# Design review of a nanobody against a Mur ligase C-terminal domain-containing protein

The target was a Mur ligase C-terminal domain-containing protein from Bacteroidota.

Target sequence: MTHNADSTVYTDFAHAPSKVMATLAAIKEQNSGKHIIACLELHTYSSLSPNFLPQYKNTLNLADKAIVFYSKHASEIKRLETLKDHEIKSAFNRADLVVAKTKEDLETFFGFRLNNTIVVFMSSGNFDNLDIKKLSATIIN

Starting nanobody, numbered sequentially rather than by an antibody scheme: QVQLQESGGGLVQAGGSLRLSCAASGSISGINWETWYRQAPGKQREWVATMTRDGLKDYASSVEGRFTLSRDNAKNTVYLQMNSLKPEDTAVYYCNLFDSSGDYWGQGTQVTVSS

A model of the two together, with the target as the first chain:
Amino acid sequence: MTHNADSTVYTDFAHAPSKVMATLAAIKEQNSGKHIIACLELHTYSSLSPNFLPQYKNTLNLADKAIVFYSKHASEIKRLETLKDHEIKSAFNRADLVVAKTKEDLETFFGFRLNNTIVVFMSSGNFDNLDIKKLSATIIN
Amino acid sequence: QVQLQESGGGLVQAGGSLRLSCAASGSISGINWETWYRQAPGKQREWVATMTRDGLKDYASSVEGRFTLSRDNAKNTVYLQMNSLKPEDTAVYYCNLFDSSGDYWGQGTQVTVSS
């Protein structure tokens, strides 16, 4: 049996904690045996708040790899104090969570072909104008 | 296909150093994440450190300042340099590599730190 380049990129407006968890559960159920990478943008006033952030506890645990996109730009526009990486990791209860801060970080993470992999971009925003169509083409090809 | 070979574990006195290696056969240019975990007897597996393709390095607070990730592209090998070792660092250390073809784990290498 040869290696299979059967990968899929999902985009979803799920950004609230319960919606993020439900989206990953549905994707995992539909894609048994595939490696799941979740990428969630923290974009709203609520999700950027230290008091609300703990509601994300365990919401990403069904993903094999998890990235949270947390742009300094979004915090500055909303005049919120900048969250530290360890605060984000603690809130999600996932120490190996990767915190991405620029769209260039995401372009580098996803700048190559993936096999047998599901990538899920979850956001109410657009990851600082990330070209998800271009990344999807690279991931699949 | 990526194949992993871990090495560099062993017995060391407290305050000493070890360098763990994780050699990836096949295409190292496809490696997206290198992650190290450890598991002491009777404990849950603990995250130690991550290095991503873009060069981001992140460490658990228990090892920050003492452990350093590095990569030698000429040897297709990634390293965990462990300095100022403590008895609490005693564990089996596992390398996890994610590349374009999948998610791979080493068999683990024992690190034992004596007082």

Every structure and outcome described here came from computation, and no affinity was measured.

## The CDR contacts around target K65 and F112

The first mutant combined W33L, R53V and N96E, and its predicted binding was severely impaired relative to the starting design. In that design, binder W33 in CDR1 lay against target K65, I67 and V98, R53 in CDR2 rested on target F112, and N96 in CDR3 formed a hydrogen bond with target K65.

The mutant could not be placed reliably on the target, so there were no new contacts to compare. Replacing a broad indole ring with leucine may have left the target's strands poorly covered, but the three mutations could not be judged separately. The starting design remained the parent sequence, the one on which further mutations were made.

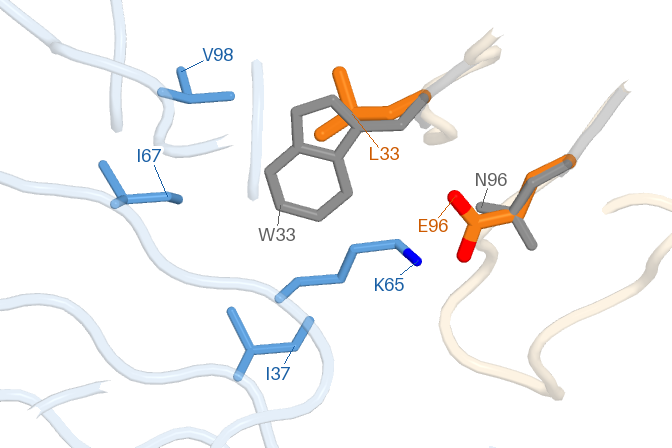
W33L and N96E are overlaid on the parent pose near target I37, K65, I67 and V98, with old side chains in gray, new ones in orange and target residues in blue. Throughout, dashed lines are the polar contacts of just the one model drawn; the text counts only contacts that most of the models share.

## CDR1 and CDR2 along the target helix bearing F109

Following D54K, the computed affinity was maintained at about the level of the parent sequence. Binder D54 touched target T108 and sat near the like charge of target D105. Lysine removed that pairing of negative charges and kept the T108 contact, so the apparent repulsion was probably costing little. The mutation was not kept.

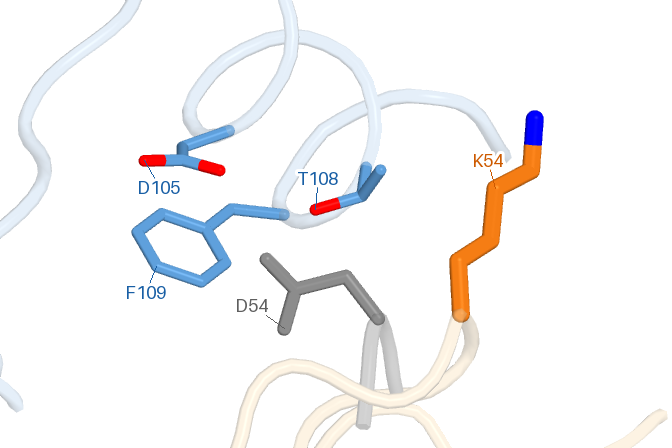
D54K is shown beside target D105, T108 and F109.

After N32L in CDR1, the predicted affinity was essentially the same. The asparagine had contacted target F112, and leucine reached both that ring and target F109. Elsewhere, binder F98 lost its contact with target L114, which may have offset the added hydrophobic packing. The parent sequence retained N32.

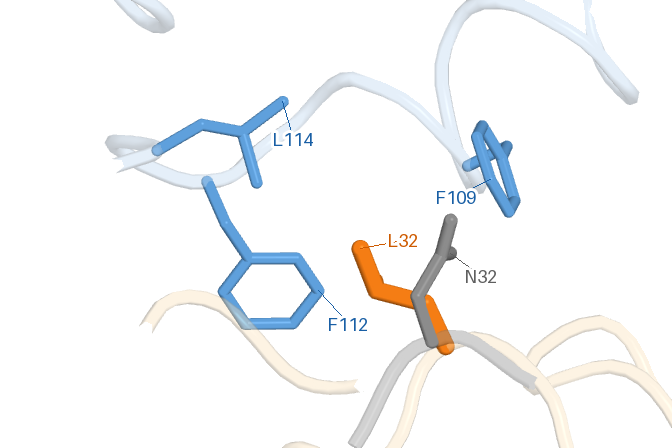
N32L is shown with target F109, F112 and L114.

In terms of modelled binding, D58L in CDR2 made the nanobody superior to the parent sequence. The aspartate had formed a salt bridge with target K89. Leucine instead lay against D105 and F109 on the target helix, and the whole binder shifted its pose.

In the new pose, binder W33 gained packing against target F109 and a hydrogen bond to its backbone, while framework Q44 gained a hydrogen bond to target N93. The binder gave up the contacts of W33 with target I67 and W47 with target A95, along with the hydrogen bond from Y37 to target D96. Covering F109 with nonpolar side chains appeared to be worth more than the salt bridge, although the rearrangement may have contributed in other ways. D58L was carried forward.

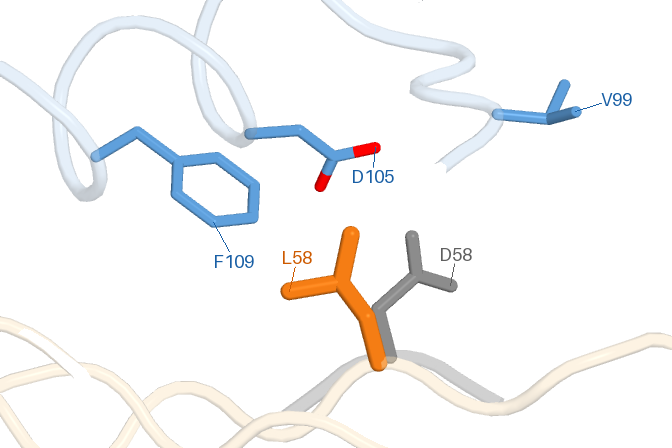
D58L is shown near target V99, D105 and F109, with the earlier binder superposed on the mutant's pose.

The affinity conferred by L58Y was predicted to trail that of the new parent sequence by a wide margin. Where leucine had fitted against target D105 and F109, tyrosine left the binder without a dependable pose. Its longer, rigid ring and polar hydroxyl probably did not suit a site that accepted a compact aliphatic group. L58 stayed.

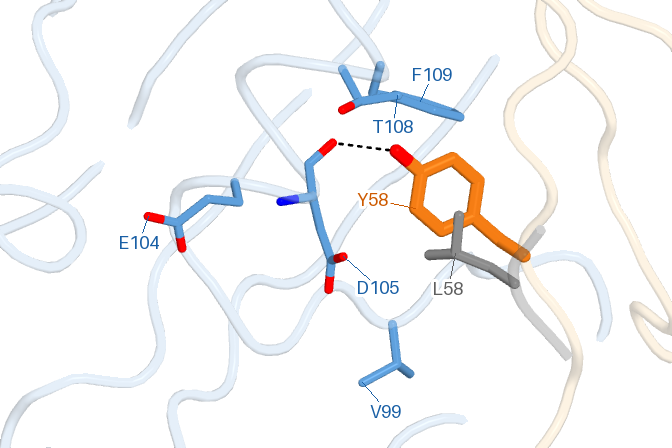
L58Y is shown with target V99, E104, D105, T108 and F109.

The T52E mutant showed greatly reduced binding in the prediction. Binder T52 in CDR2 had sat against target T108 and F109, and no credible complex emerged with glutamate there. Burying a carboxylate beside a phenylalanine is generally costly, and the nearby acidic D105 of the target may have added repulsion. The mutation was dropped.

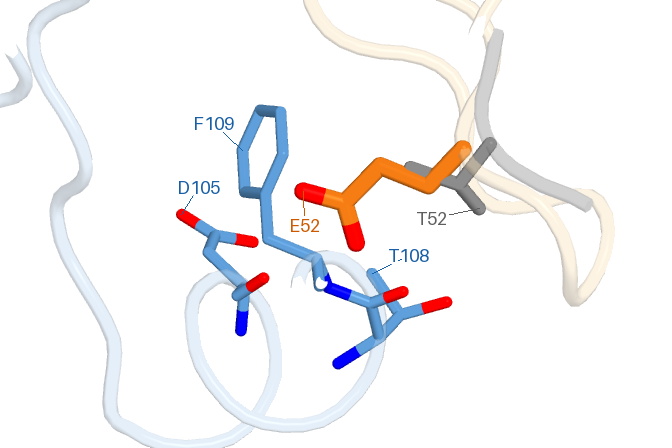
T52E is overlaid on the parent pose beside target D105, T108 and F109.

## CDR3 at the target loop and strands, and CDR2 at the helix

Under S100H in CDR3, modelled binding was impaired. The serine had only grazed target N115, and histidine made similarly marginal contact with target R113 and N115. Meanwhile, framework Q44 lost its packing against target A95. The larger ring seemed to add bulk without finding a firm partner, though these small changes did not fully explain the decline. S100 was retained.

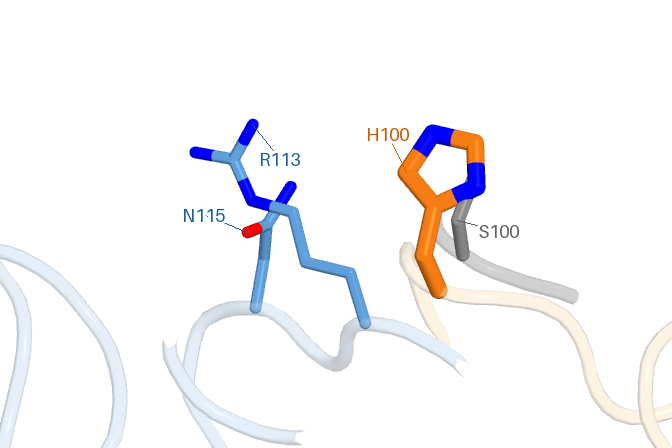
S100H is shown near target R113 and N115.

Following T52N, R53F and D103Q together, the expected affinity decreased sharply from that of the parent sequence. Binder T52 had contacted target T108 and F109, and R53 had contacted target F112. D103 in CDR3 had rested on target H35 and formed a salt bridge with target K65.

The mutant had no trustworthy binding mode. Neutral glutamine could not have preserved the salt bridge, and asparagine lacked the methyl group that threonine offered the helix. Either loss was a plausible cause, but no mutation was isolated and none was kept.

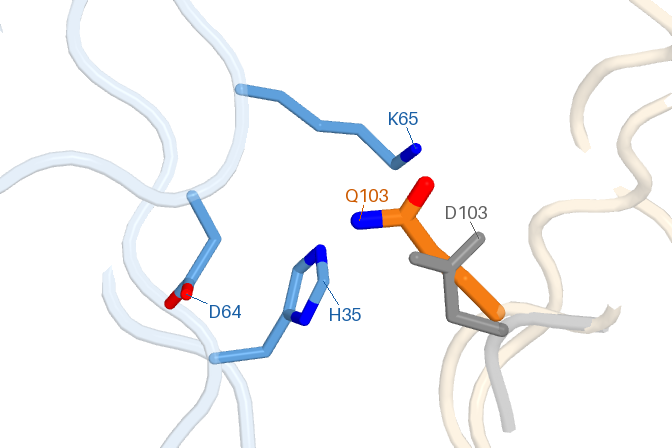
D103Q is overlaid on the parent pose with target H35, D64 and K65.

After I31A, T52L and F98L, the predicted affinity was higher. Position 31 in CDR1 made no consistent target contact as either isoleucine or alanine. Binder L52 met the same target T108 and F109 as threonine had, now with a wholly nonpolar side chain. In CDR3, F98 had covered target H35, I37 and K65, whereas L98 contacted target K65 and L114.

Binder W33 also reached target F110. Against that, binder T50 lost contact with target F109, L58 lost contact with target D105, and the S61 backbone lost a hydrogen bond to target D85. A better hydrophobic match at position 52 or more room around W33 could have explained the gain, but the credit belonged to the set. All three mutations entered the parent sequence.

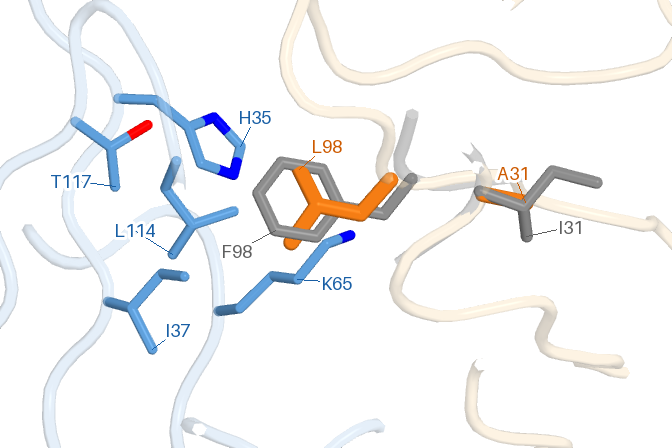
F98L and I31A are shown with target H35, I37, K65, L114 and T117.

For predicted binding, the combination of L52H, N96L and S100T made the nanobody far inferior to the parent sequence. Binder L52 had packed against target T108 and F109, N96 had hydrogen-bonded to target K65, and the S100 backbone now formed hydrogen bonds with target N115. No reliable pose remained in the mutant. Histidine brought polarity to a hydrophobic contact, leucine could not accept the lysine's hydrogen bond, and branched threonine may have constrained the loop. Their individual effects were unresolved, and the set was discarded.

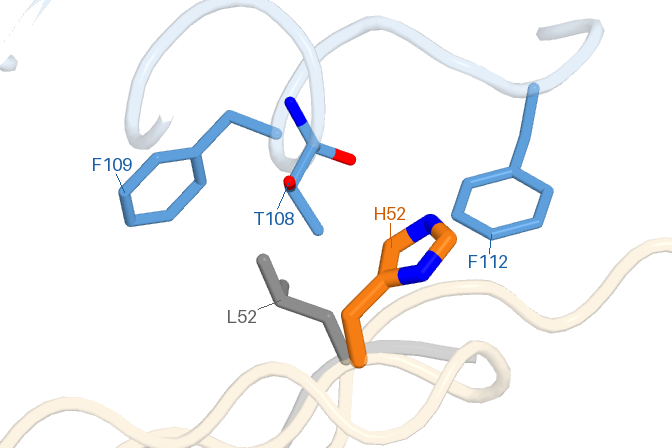
L52H is overlaid on the parent pose near target T108, F109 and F112.

## Around the target loop from F112 to N115

The computed affinity conferred by R53Y greatly exceeded that of the parent sequence. Binder R53 had leaned on target F112, yet the tyrosine made no persistent target contact of its own. The gains lay elsewhere: binder W33 now touched target F112, T50 regained target F109, and D54 formed a hydrogen bond with target T108.

The benefit therefore seemed indirect. Removing the long, charged arginine may have let F112 settle against the tryptophan, or tyrosine may have helped to shape CDR2 for the helix. R53Y was carried forward.

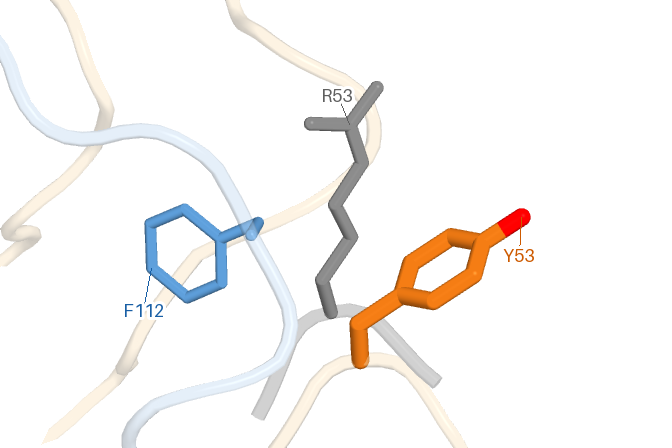
R53Y is shown with target F112.

The mutant carrying A31G, D54K and S100A showed much weaker predicted binding. In the current parent sequence, binder A31 packed against target F112, which glycine only brushed. K54 kept the contact with target T108 but lost the aspartate's hydrogen bond, while A100 preserved the backbone pairing with target N115. Binder Y53 gained a contact with target G111, and T50 and S61 lost their packing against target F109 and D85, respectively.

D54K had been neutral in the starting design, before the T108 hydrogen bond existed, so it may have become costly in this setting. The accompanying mutations left that uncertain. None was adopted.

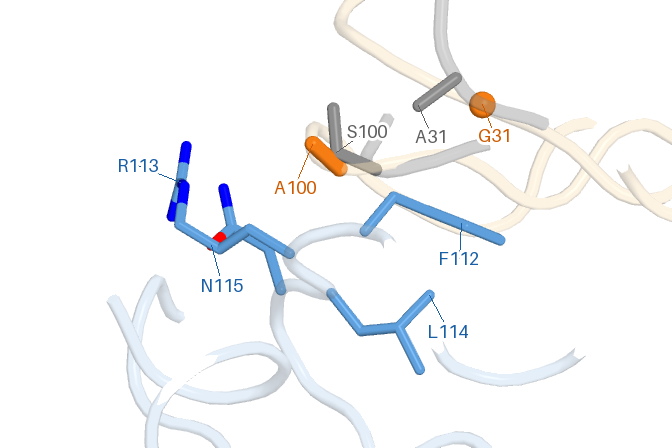
S100A and A31G are shown with target F112, R113, L114 and N115.

Binding under L98R was predicted to be heavily impaired. The leucine had lain against target K65, whereas arginine found no stable partner. Binder W33 also lost its contact with target I67 and its hydrogen bond to the backbone of target F109, and binder T50 parted from F109. A positive charge probably fitted poorly beside the target lysine, with the disturbance spreading to the tryptophan. The parent sequence kept L98.

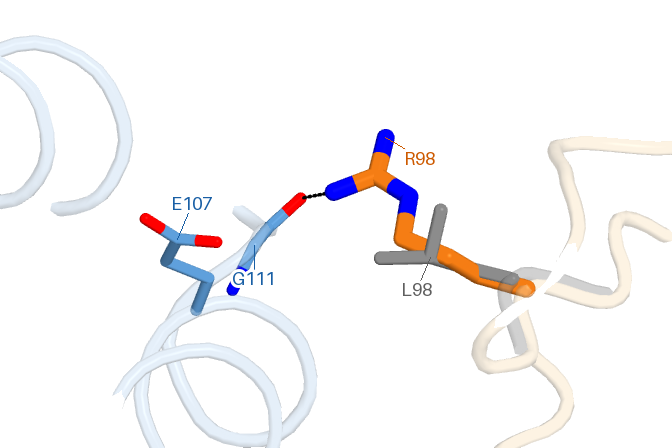
L98R is shown with target E107 and G111, with the earlier binder superposed on the mutant's pose.

Following L52S, L98I and S100W, modelled affinity fell steeply relative to the parent sequence. These positions had supplied, in turn, packing against target T108 and F109, contact with target K65, and a backbone hydrogen bond with target N115. The mutant yielded no convincing complex. Serine offered less nonpolar surface, isoleucine moved the branch point and tryptophan added considerable bulk, any of which could have contributed. All three were set aside.

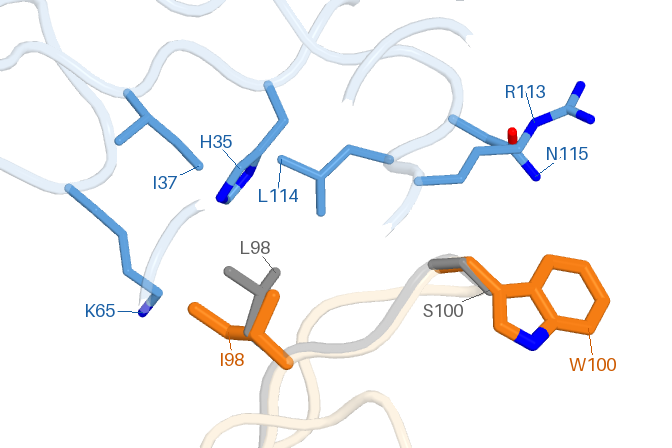
S100W and L98I are overlaid on the parent pose with target H35, I37, K65, R113, L114 and N115.

After S100R alone, the expected affinity was far lower. Binder S100 had paired with target N115 from backbone to backbone, and with arginine the binder's placement became uncertain. Such pairing requires close approach, which a long side chain may have obstructed, and repulsion from target R113 was also possible. Together with S100H, this suggested that the site tolerated large residues poorly. Serine stayed.

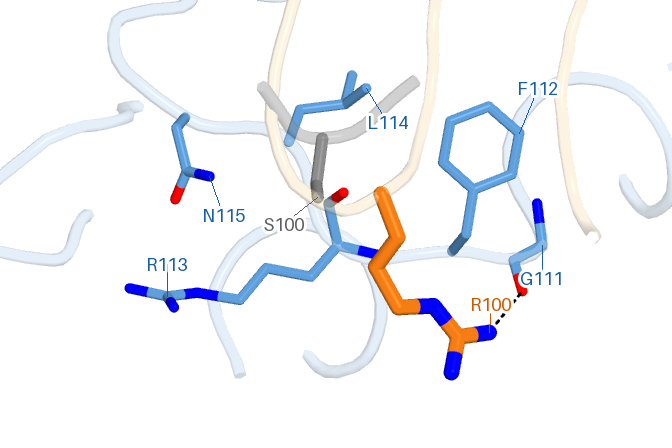
S100R is shown beside target G111, F112, R113, L114 and N115.

In terms of computed binding, D99N in CDR3 left the nanobody markedly inferior to the parent sequence. Aspartate and asparagine both only skimmed target F112 and L114, so the local contacts did not explain the loss. Farther away, binder Y53 gained target G111, T50 lost target F109, and the S61 backbone lost its hydrogen bond to target D85. Since the two side chains are similar in size, the negative charge may have mattered, perhaps by supporting the shape of CDR3. The mutation was rejected.

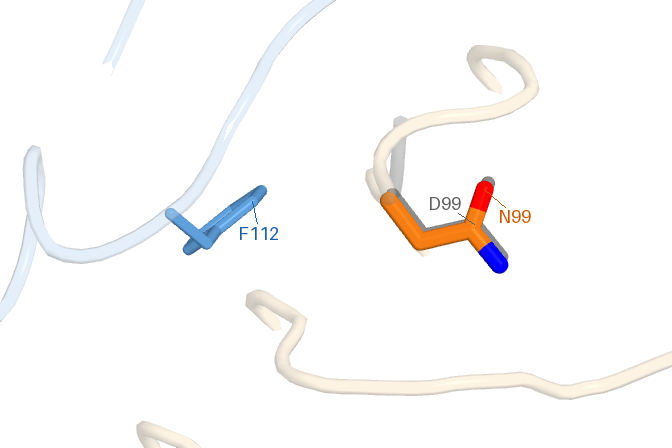
D99N is shown with target F112.

The predicted affinity conferred by D99W lagged far behind that of the parent sequence. The aspartate's glancing contacts with target F112 and L114 gave way to a complex with no well-defined pose. Those hydrophobic neighbours evidently did not make this a good site for tryptophan. Both substitutions at binder position 99 removed the carboxylate, consistent with a supporting role for it, and D99 was retained.

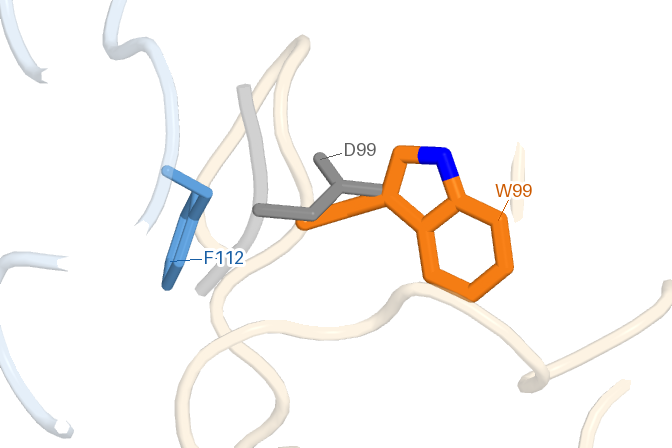
D99W is overlaid on the parent pose near target F112.

The A31G mutant showed essentially unchanged binding in the model. Removing the methyl group reduced the contact with target F112 to a light touch. Binder L98 gained contact with that ring, however, and S100 gained a hydrogen bond to the backbone of target R113, which may have compensated. A31G alone thus did not account for the earlier loss with D54K and S100A, pointing instead to those mutations or to the combination. The parent sequence kept A31.

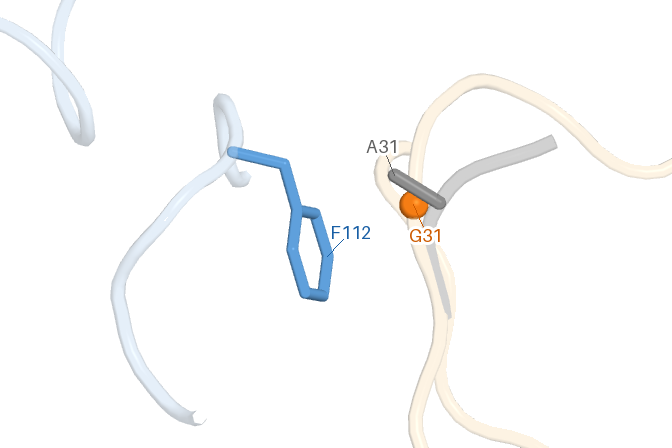
A31G is shown with target F112.

## The whole interface

The best design carried I31A, T52L, R53Y, D58L and F98L. It was predicted to bind far better than the starting nanobody, and its interface was modelled with confidence.

Final sequence: QVQLQESGGGLVQAGGSLRLSCAASGSISGANWETWYRQAPGKQREWVATMLYDGLKLYASSVEGRFTLSRDNAKNTVYLQMNSLKPEDTAVYYCNLLDSSGDYWGQGTQVTVSS

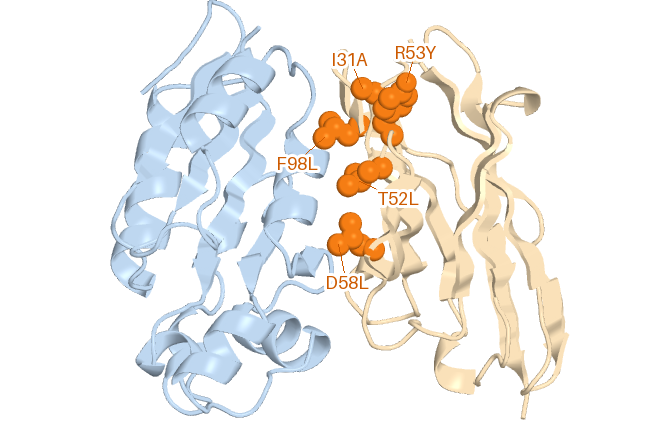
The whole final complex is shown with the target in pale blue, the binder in pale orange and the side chains that differ from the start as orange spheres.

The predictions favored nonpolar coverage of the target helix around T108 and F109. Binder T50, L52, L56 and L58 lined that helix, and D54 hydrogen-bonded to target T108. Binder W33 bridged from target F109, F110 and F112 to the strand residues I37, K65 and I67, which argued for a large aromatic there, although it was never mutated alone. Leucine was the favored residue at binder position 58 and, as part of a set, at 52 and 98. Tyrosine was preferred to arginine at 53, apparently through its effect on neighbours, while 31 accepted alanine or glycine.

Polar contacts surrounded this core. Binder N96 and D103 held target K65 through a hydrogen bond and a salt bridge, and the small S100 paired with the backbone of target N115. The framework contributed too, with Y37 and Q44 through W47 engaging the target loop from N93 to D96, and S61 meeting target D85.

The predictions disfavored an acid at binder position 52, tyrosine at 58, a positive charge at 98 and bulky side chains at 100. They also favored keeping aspartate at 99, even though it scarcely touched the target.